The target is an ArsR-family transcriptional regulator from the archaeal family Sulfolobaceae, or possibly one domain of it. The binding site spans a helix, neighbouring strands and a loop, and the binder was a nanobody of 118 residues.

Target sequence: MSDDLKKIIELLNNPVLSNSSRLGILISLYILGKTTFAELQKSTEIPKSSLHMHLQILEENGLVTVKKIPTLSGPRTIVQITEKGVEEIKKYINVIRDIKI

Starting nanobody: QVQLVEYGGGSVQAGGYLRLSCVASGSISGIIVTGWYRQAPGKERELVASITSLGDTRYADSVKGRFTISRDNAKNTVYLQMNSLKPEDTAVYYCAAQKIEDIGRTYWGQGTQVTVSS

Modelled complex:
């Protein structure tokens, strides 16, 4: 089995990131960095209840942080990718980039 | 580091109008909310209006229906249109902003005086 195929299969077996919505959310946070829940929802177009659920799973696995912080316009939910989350996304990027075609 | 500069303050008669501008410069990437505060002599500074990067607005009850906050992203400017001005609107008006990178810190302008005479 080629090394590229083994790497792809390992990514597909990730119980957290094999879900396409959670992978998409983590990629979005990798690009956006620290952002608000409202801005993340606009960017991903995931329904609010589903986004809350996926962020909870990502946070429980140490891939994001989710914090409520007071602001000038009232409390806001702030979401940020962690170092562990960045490492996991880089695995996907490196596998895709290194595929010879 | 964000610098905020207010323009448009002055004196008007009751029932008049003014438009304040808050121009942001410096490291303005990541501003998620900009607002207007005011402070009358002997009173605490109070929120007048705020606008988020997504366009959501919030107003103090005392100014609803009379004041309108808006934003021009191309000019990095937030406006406060103040209509039907009353003597109790007399205050120093301050622009304030918060950035996502340091959301606990508030950046303040120097303030502009608004005086409404009877």
């Amino acid at each position: 089995m080629s090394d590229d195929l083994k790497k792809i299969i390992e990514l597909l077996n990730n119980p957290v990131l094999s879900n396409s919505s959670r992978l998409g959310i983590l990629i979005s946070l990798y690009i956006l960095g620290k952002t608000t829940f409202a801005e993340l929802q606009k960017s991903t177009e995931i329904p609010k209840s589903s986004l809350h659920m996926h962020l909870q799973i990502l946070e429980e696995n140490g891939l994001v942080t989710v914090k409520k912080i007071p602001t000038l316009s009232g409390p806001r939910t702030i979401v940020q990718i962690t170092e562990k989350g960045v490492e996991e996304i880089k695995k996907y990027i490196n596998v895709i980039r290194d595929i010879k075609i | 580091q964000v610098q905020l500069v207010e323009y448009g303050g002055g004196s008007v008669q009751a029932g008049g109008y003014l438009r304040l501008s808050c121009v942001a410069s410096g490291s303005i990437s990541g501003i998620i909310v900009t607002g207007w505060y005011r402070q009358a002599p002997g009173k605490e500074r109070e929120l007048v209006a705020s606008i988020t990067s997504l366009g959501d607005t919030r107003y103090a009850d005392s100014v609803k229906g009379r004041f309108t906050i808006s934003r021009d992203n191309a000019k990095n400017t937030v406006y406060l249109q103040m209509n039907s001005l009353k003597p109790e609107d007399t205050a120093v008006y301050y622009c304030a902003a918060q950035k996502i990178e340091d959301i606990g810190r508030t950046y303040w302008g120097q303030g502009t005086q608004v005086t409404v005479s009877s």

All structures and outcomes here are computed predictions, and none was tested in the laboratory. Numbering runs sequentially along each chain, not by an antibody scheme. Residues belong to the binder unless marked as the target's.

At the start, CDR1 rested on target T36 and L72, while CDR2 met the target's helix at A38 and E39 and its loop at S73. CDR3 lay across the strands and loop. Each design was made from the running best and compared with it.

The first design combined S50→G in CDR2 with Q98→L and I100→F in CDR3. S50 had grazed target L72 and S73, Q98 had packed against target T71 and L72 and hydrogen-bonded to the L72 backbone, and I100 had covered target K34, T35 and I78. This binder was predicted to bind far more weakly, with no reliable pose. Leucine cannot form a side-chain hydrogen bond, but any of the substitutions could have been responsible.

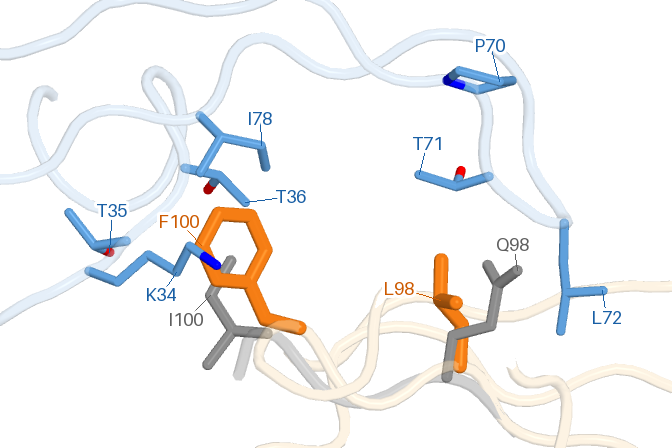
I100→F and Q98→L overlaid on the earlier pose near target K34, T35, T71, L72 and I78, with old side chains gray, new ones orange and target residues blue. Only one of the repeated predictions is pictured each time, with dashes for its possible hydrogen bonds; the text follows the consensus of the predictions, so the two can differ.

A96→H replaced a CDR3 alanine that lightly touched target L72. The variant was a much weaker predicted binder and could not be placed confidently. A ring probably needed more room than the methyl group had occupied.

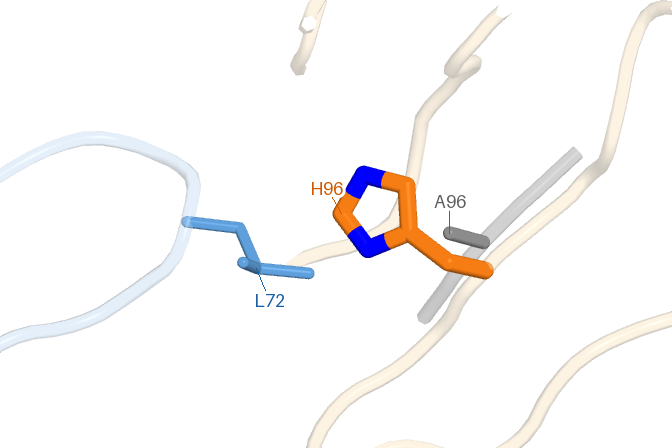
A96→H beside target L72.

Q98→N shortened the side chain that met target T71 and L72. It was expected to strengthen the complex and became the running best. Asparagine kept the packing and hydrogen bond, and framework Y37 gained its own bond to the target's L72 backbone. The shorter amide may have let the loop settle closer.

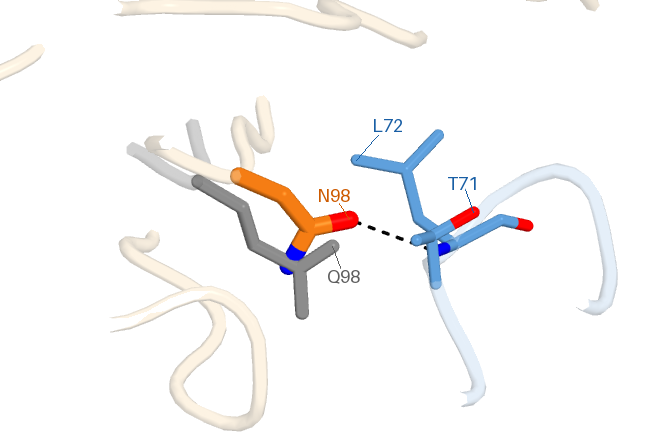
Q98→N beside target T71 and L72.

Next came R58→K in CDR2 and I103→V in CDR3. R58 had packed on target S73 and hydrogen-bonded to its backbone, while I103 had touched target I69, T71 and I78. Predicted binding was stronger, and both were carried forward. Lysine kept only the hydrogen bond, valine kept target I69 and I78, and framework L47 now reached target S73. Smaller side chains may have eased the fit around the loop.

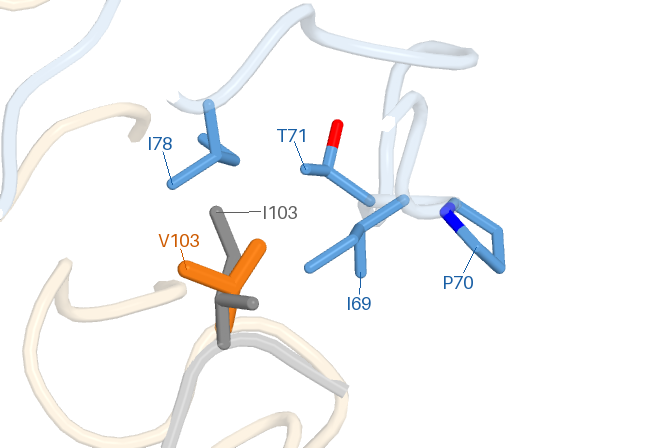
I103→V near target I69, T71 and I78.

I32→L, V103→I and G104→N were tried together. In CDR1, I32 had rested on target T36; V103 had met target I69 and I78, and G104 had brushed target I69 and P70. The design was a far weaker binder in the model. Leucine still met target T36, but I103 traded target I78 for T71, and N104 only grazed target I69. K58 replaced L47 in packing on target S73. These shifts singled out no one cause.

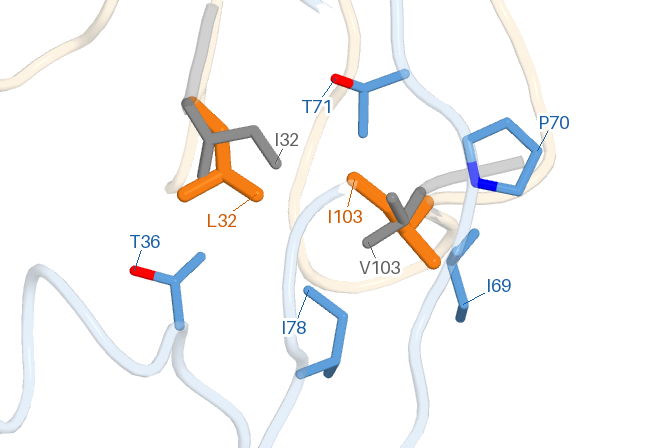
V103→I and I32→L near target T36, I69, T71 and I78.

G35→W put the largest side chain on a CDR1 glycine that skimmed target L72. This was expected to weaken the complex greatly, and no dependable pose emerged. Tryptophan probably filled space that the target's leucine needed.

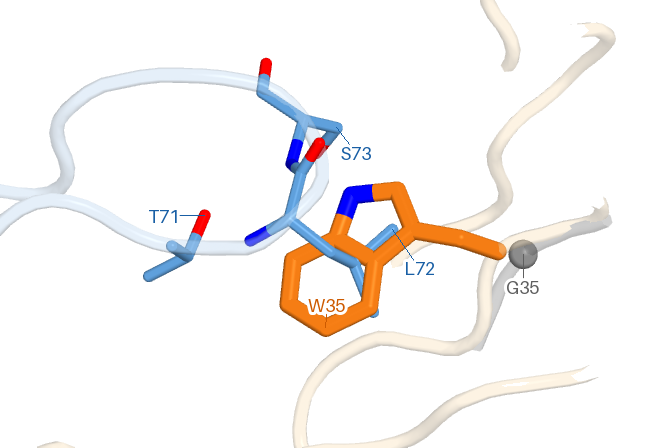
G35→W overlaid on the earlier pose near target T71, L72 and S73.

Another design joined S50→R, T52→S and N98→F. S50 had lain beside the target's loop, T52 had grazed target R76, and N98 had hydrogen-bonded to the target's L72 backbone. Computed binding was far weaker, without a credible pose. Added bulk and the missing amide were both plausible causes.

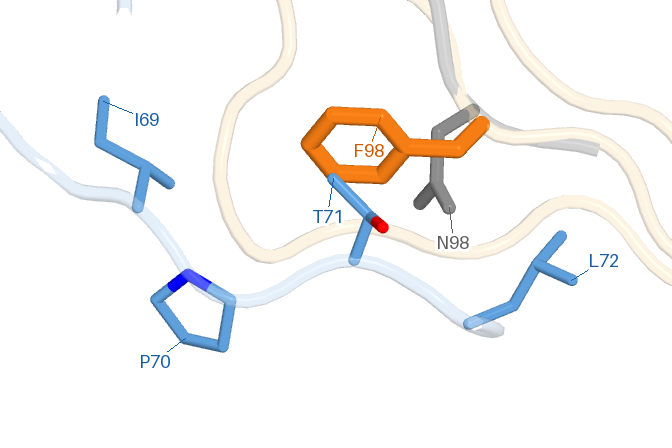
N98→F overlaid on the earlier pose near target T71 and L72.

I32→L was then paired with S50→G, altering the contact with target T36 and the light touch on target L72 and S73. The variant was a much poorer predicted binder, and its position was uncertain. Each substitution had appeared in an earlier losing design, but neither was tested alone.

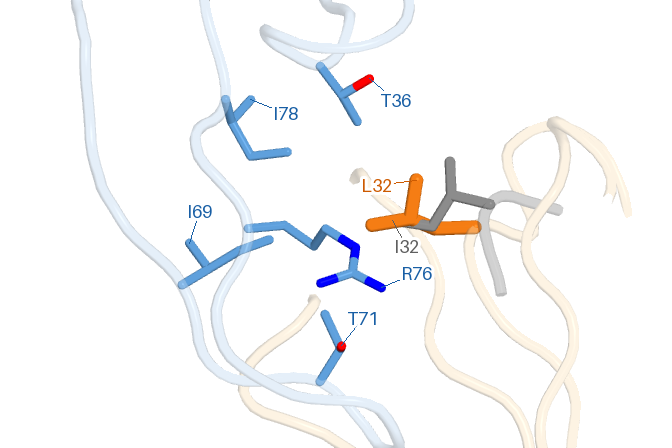
I32→L near target T36, R76 and I78.

I32→S, V33→I and T34→S changed a stretch of CDR1. I32 had packed on target T36 and V33 on target L72, which T34 only brushed. The complex was expected to be far weaker, and no firm pose was found. Lost hydrophobic contact or a reshaped CDR1 could explain this.

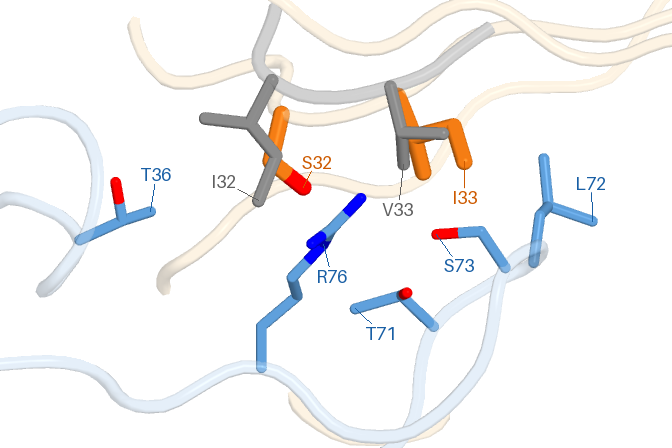
V33→I and I32→S near target T36 and L72.

S50→L and I100→T altered the serine beside target L72 and S73 and the isoleucine covering target K34, T35 and I78. This binder was predicted to bind much more weakly and had no trustworthy pose. Leucine may have crowded the loop, or threonine may have covered the strands too poorly.

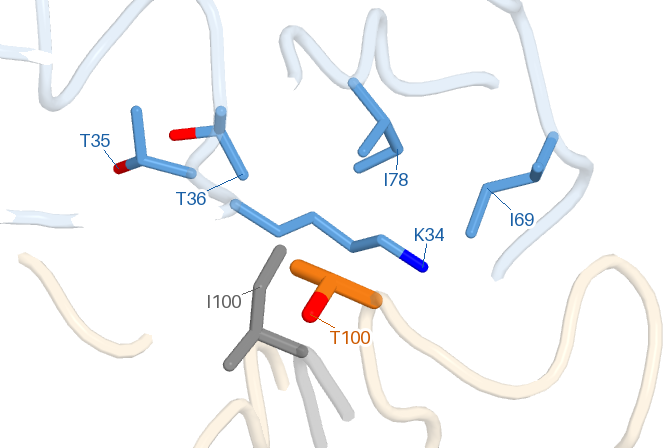
I100→T near target K34, T35 and I78.

N98→Q restored the original glutamine where asparagine met target T71 and L72. The variant was a weaker binder by prediction. Glutamine made the same contacts, and V103 gained target T71, but Y37 lost its hydrogen bond and L47 left target S73. This supported the idea that the shorter amide helped its neighbours engage the loop.

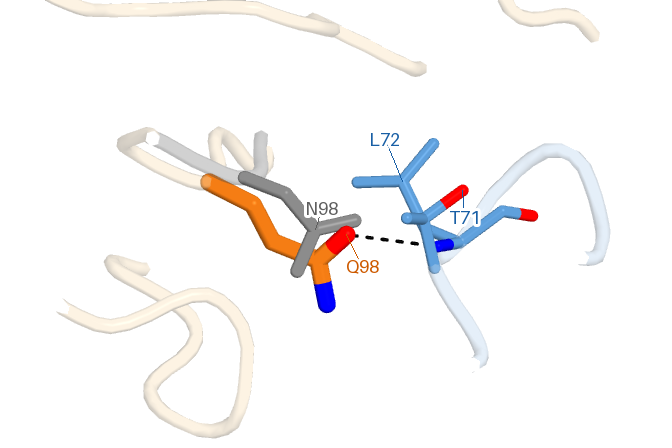
N98→Q beside target T71 and L72.

I32→A trimmed the side chain resting on target T36. It was expected to weaken the complex sharply, and the binder could not be placed reliably. Made alone, this substitution suggested that isoleucine's packing, against the target or within CDR1, mattered considerably.

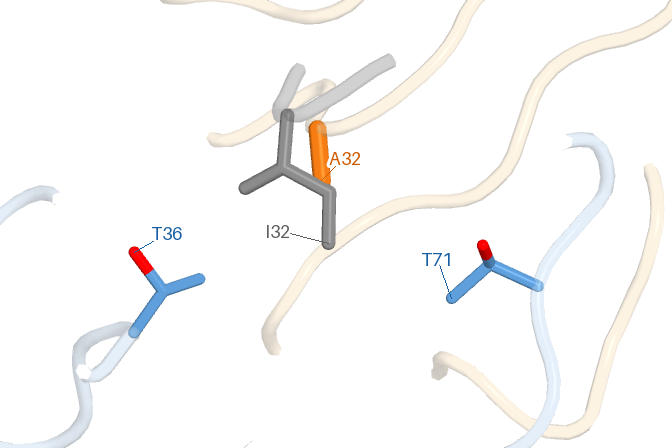
I32→A near target T36 and T71.

A96→Q lengthened the alanine that grazed target L72. Modelled binding was weaker. Glutamine found no steady contact, V33 lost target L72, L47 lost target S73, and N98 lost its hydrogen bond. Meanwhile W108 reached target L72, and Y37 bonded to the target's S73 backbone. The extra bulk apparently displaced the loop, though less harmfully than histidine.

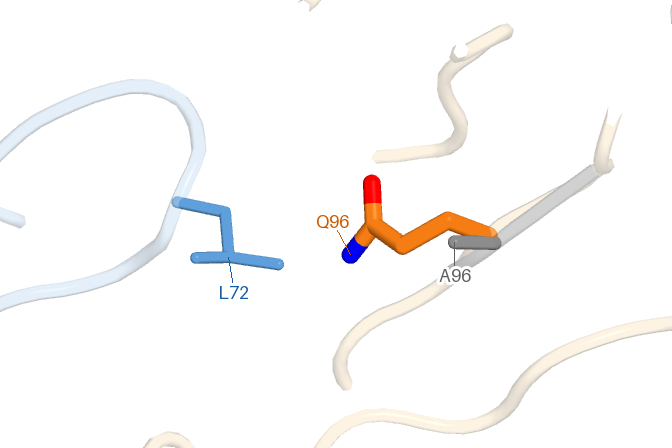
A96→Q beside target L72.

A96→L, A97→E and G104→A enlarged small CDR3 residues. Both alanines had lightly touched target L72, and the glycine had skimmed target I69 and P70. The design was a far weaker predicted binder, lacking a convincing pose. Crowding at 96 would fit the earlier results, although the new charge at 97 or the change at 104 could also have contributed.

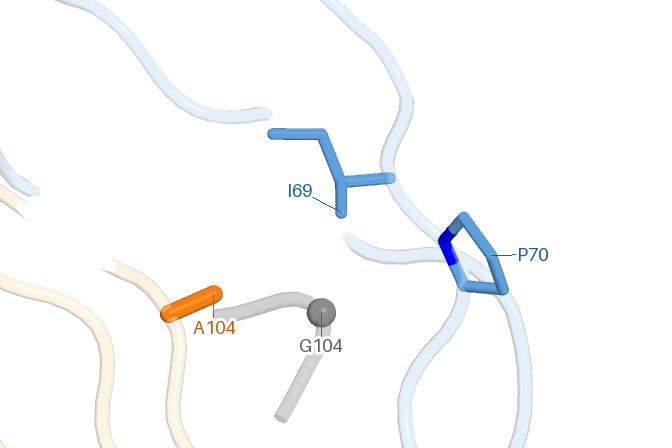
G104→A overlaid on the earlier pose near target I69 and P70.

K58→R and N98→Q reverted the residues that hydrogen-bonded to the target backbone at S73 and L72, respectively. The pair was expected to weaken the complex greatly. Both bonds survived, R58 packed on target S73 and V103 gained target T71, but Y37's bond and L47's packing disappeared. The drop exceeded that for N98→Q alone, suggesting that lysine suited position 58 better.

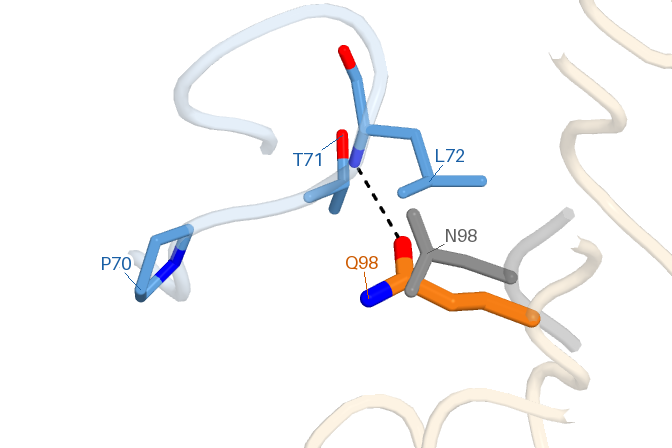
N98→Q near target P70, T71 and L72.

L54→I in CDR2 came with E101→S and G104→V in CDR3. L54 had packed against target A38, E39 and K42, E101 had grazed target K34, and G104 had brushed target I69 and P70. This binder was predicted to bind more strongly and became the running best. All three positions kept their contacts, while S50 gained a hydrogen bond to target S73. A subtle repositioning may have helped, but no single substitution could be credited.

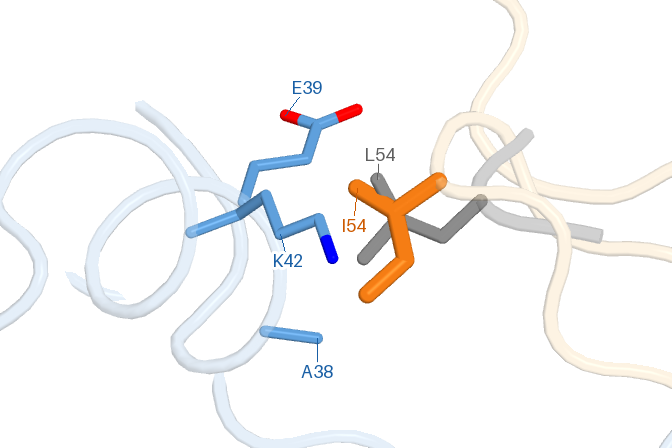
L54→I against target A38, E39 and K42.

I32→R introduced a long, charged side chain where isoleucine met target T36. The variant was a much weaker computed binder, with no secure pose. Like alanine, arginine probably failed to reproduce isoleucine's compact hydrophobic packing.

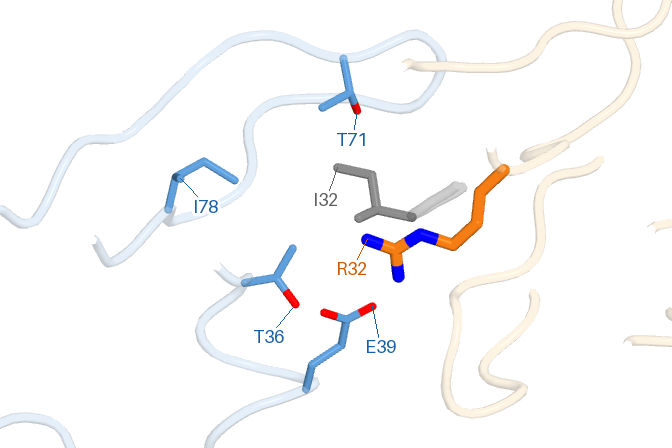
I32→R overlaid on the earlier pose near target T36 and E39.

G35→N added a modest polar side chain to the glycine beside target L72. It was expected to weaken the complex severely, and no reliable pose was obtained. Taken with tryptophan, this suggested little room for a side chain there, or a backbone that needed glycine.

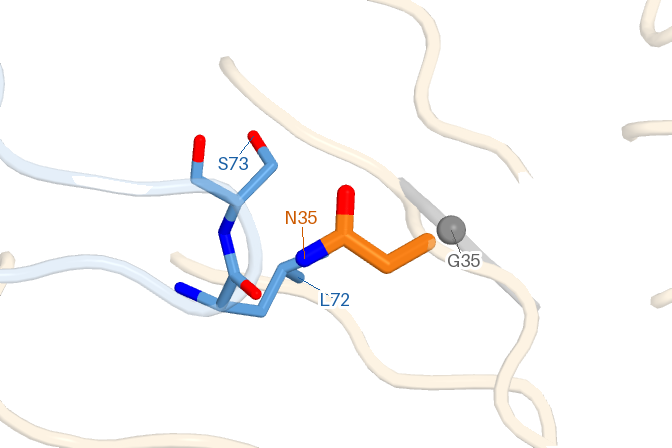
G35→N overlaid on the earlier pose near target L72 and S73.

The overall best design carried L54→I, R58→K, Q98→N, E101→S, I103→V and G104→V. It was predicted to bind far more strongly than the starting nanobody, with moderate confidence in the modelled interface.

Final nanobody: QVQLVEYGGGSVQAGGYLRLSCVASGSISGIIVTGWYRQAPGKERELVASITSIGDTKYADSVKGRFTISRDNAKNTVYLQMNSLKPEDTAVYYCAANKISDVVRTYWGQGTQVTVSS

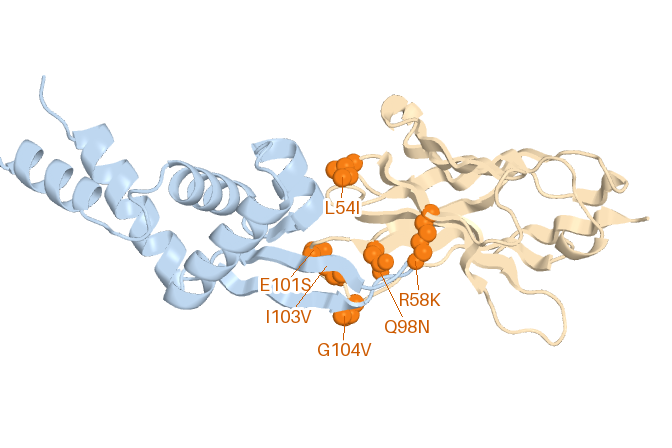
The final complex, with the target pale blue, the binder pale orange and side chains that differ from the start as orange spheres.

The predictions favor a binder that closely cradles the target's T71–S73 loop. V33 and Y37 packed around target L72, while Y37 and the short amide of N98 hydrogen-bonded to its backbone. Target S73 took hydrogen bonds from S50 and K58 and packing from L47. On the strands, the models favor branched hydrophobic side chains: I32 on target T36, V103 on target I69 and I78, and I100 on target K34, T35 and I78, with a backbone hydrogen bond to target K34. On the helix, I54 supplied packing and S53 a hydrogen bond to target E39.

The predictions argue against enlarging G35 or A96, shrinking or charging I32, and returning to longer side chains at 58 and 98. They also favor keeping S50 and I100, although those were only ever changed alongside other residues.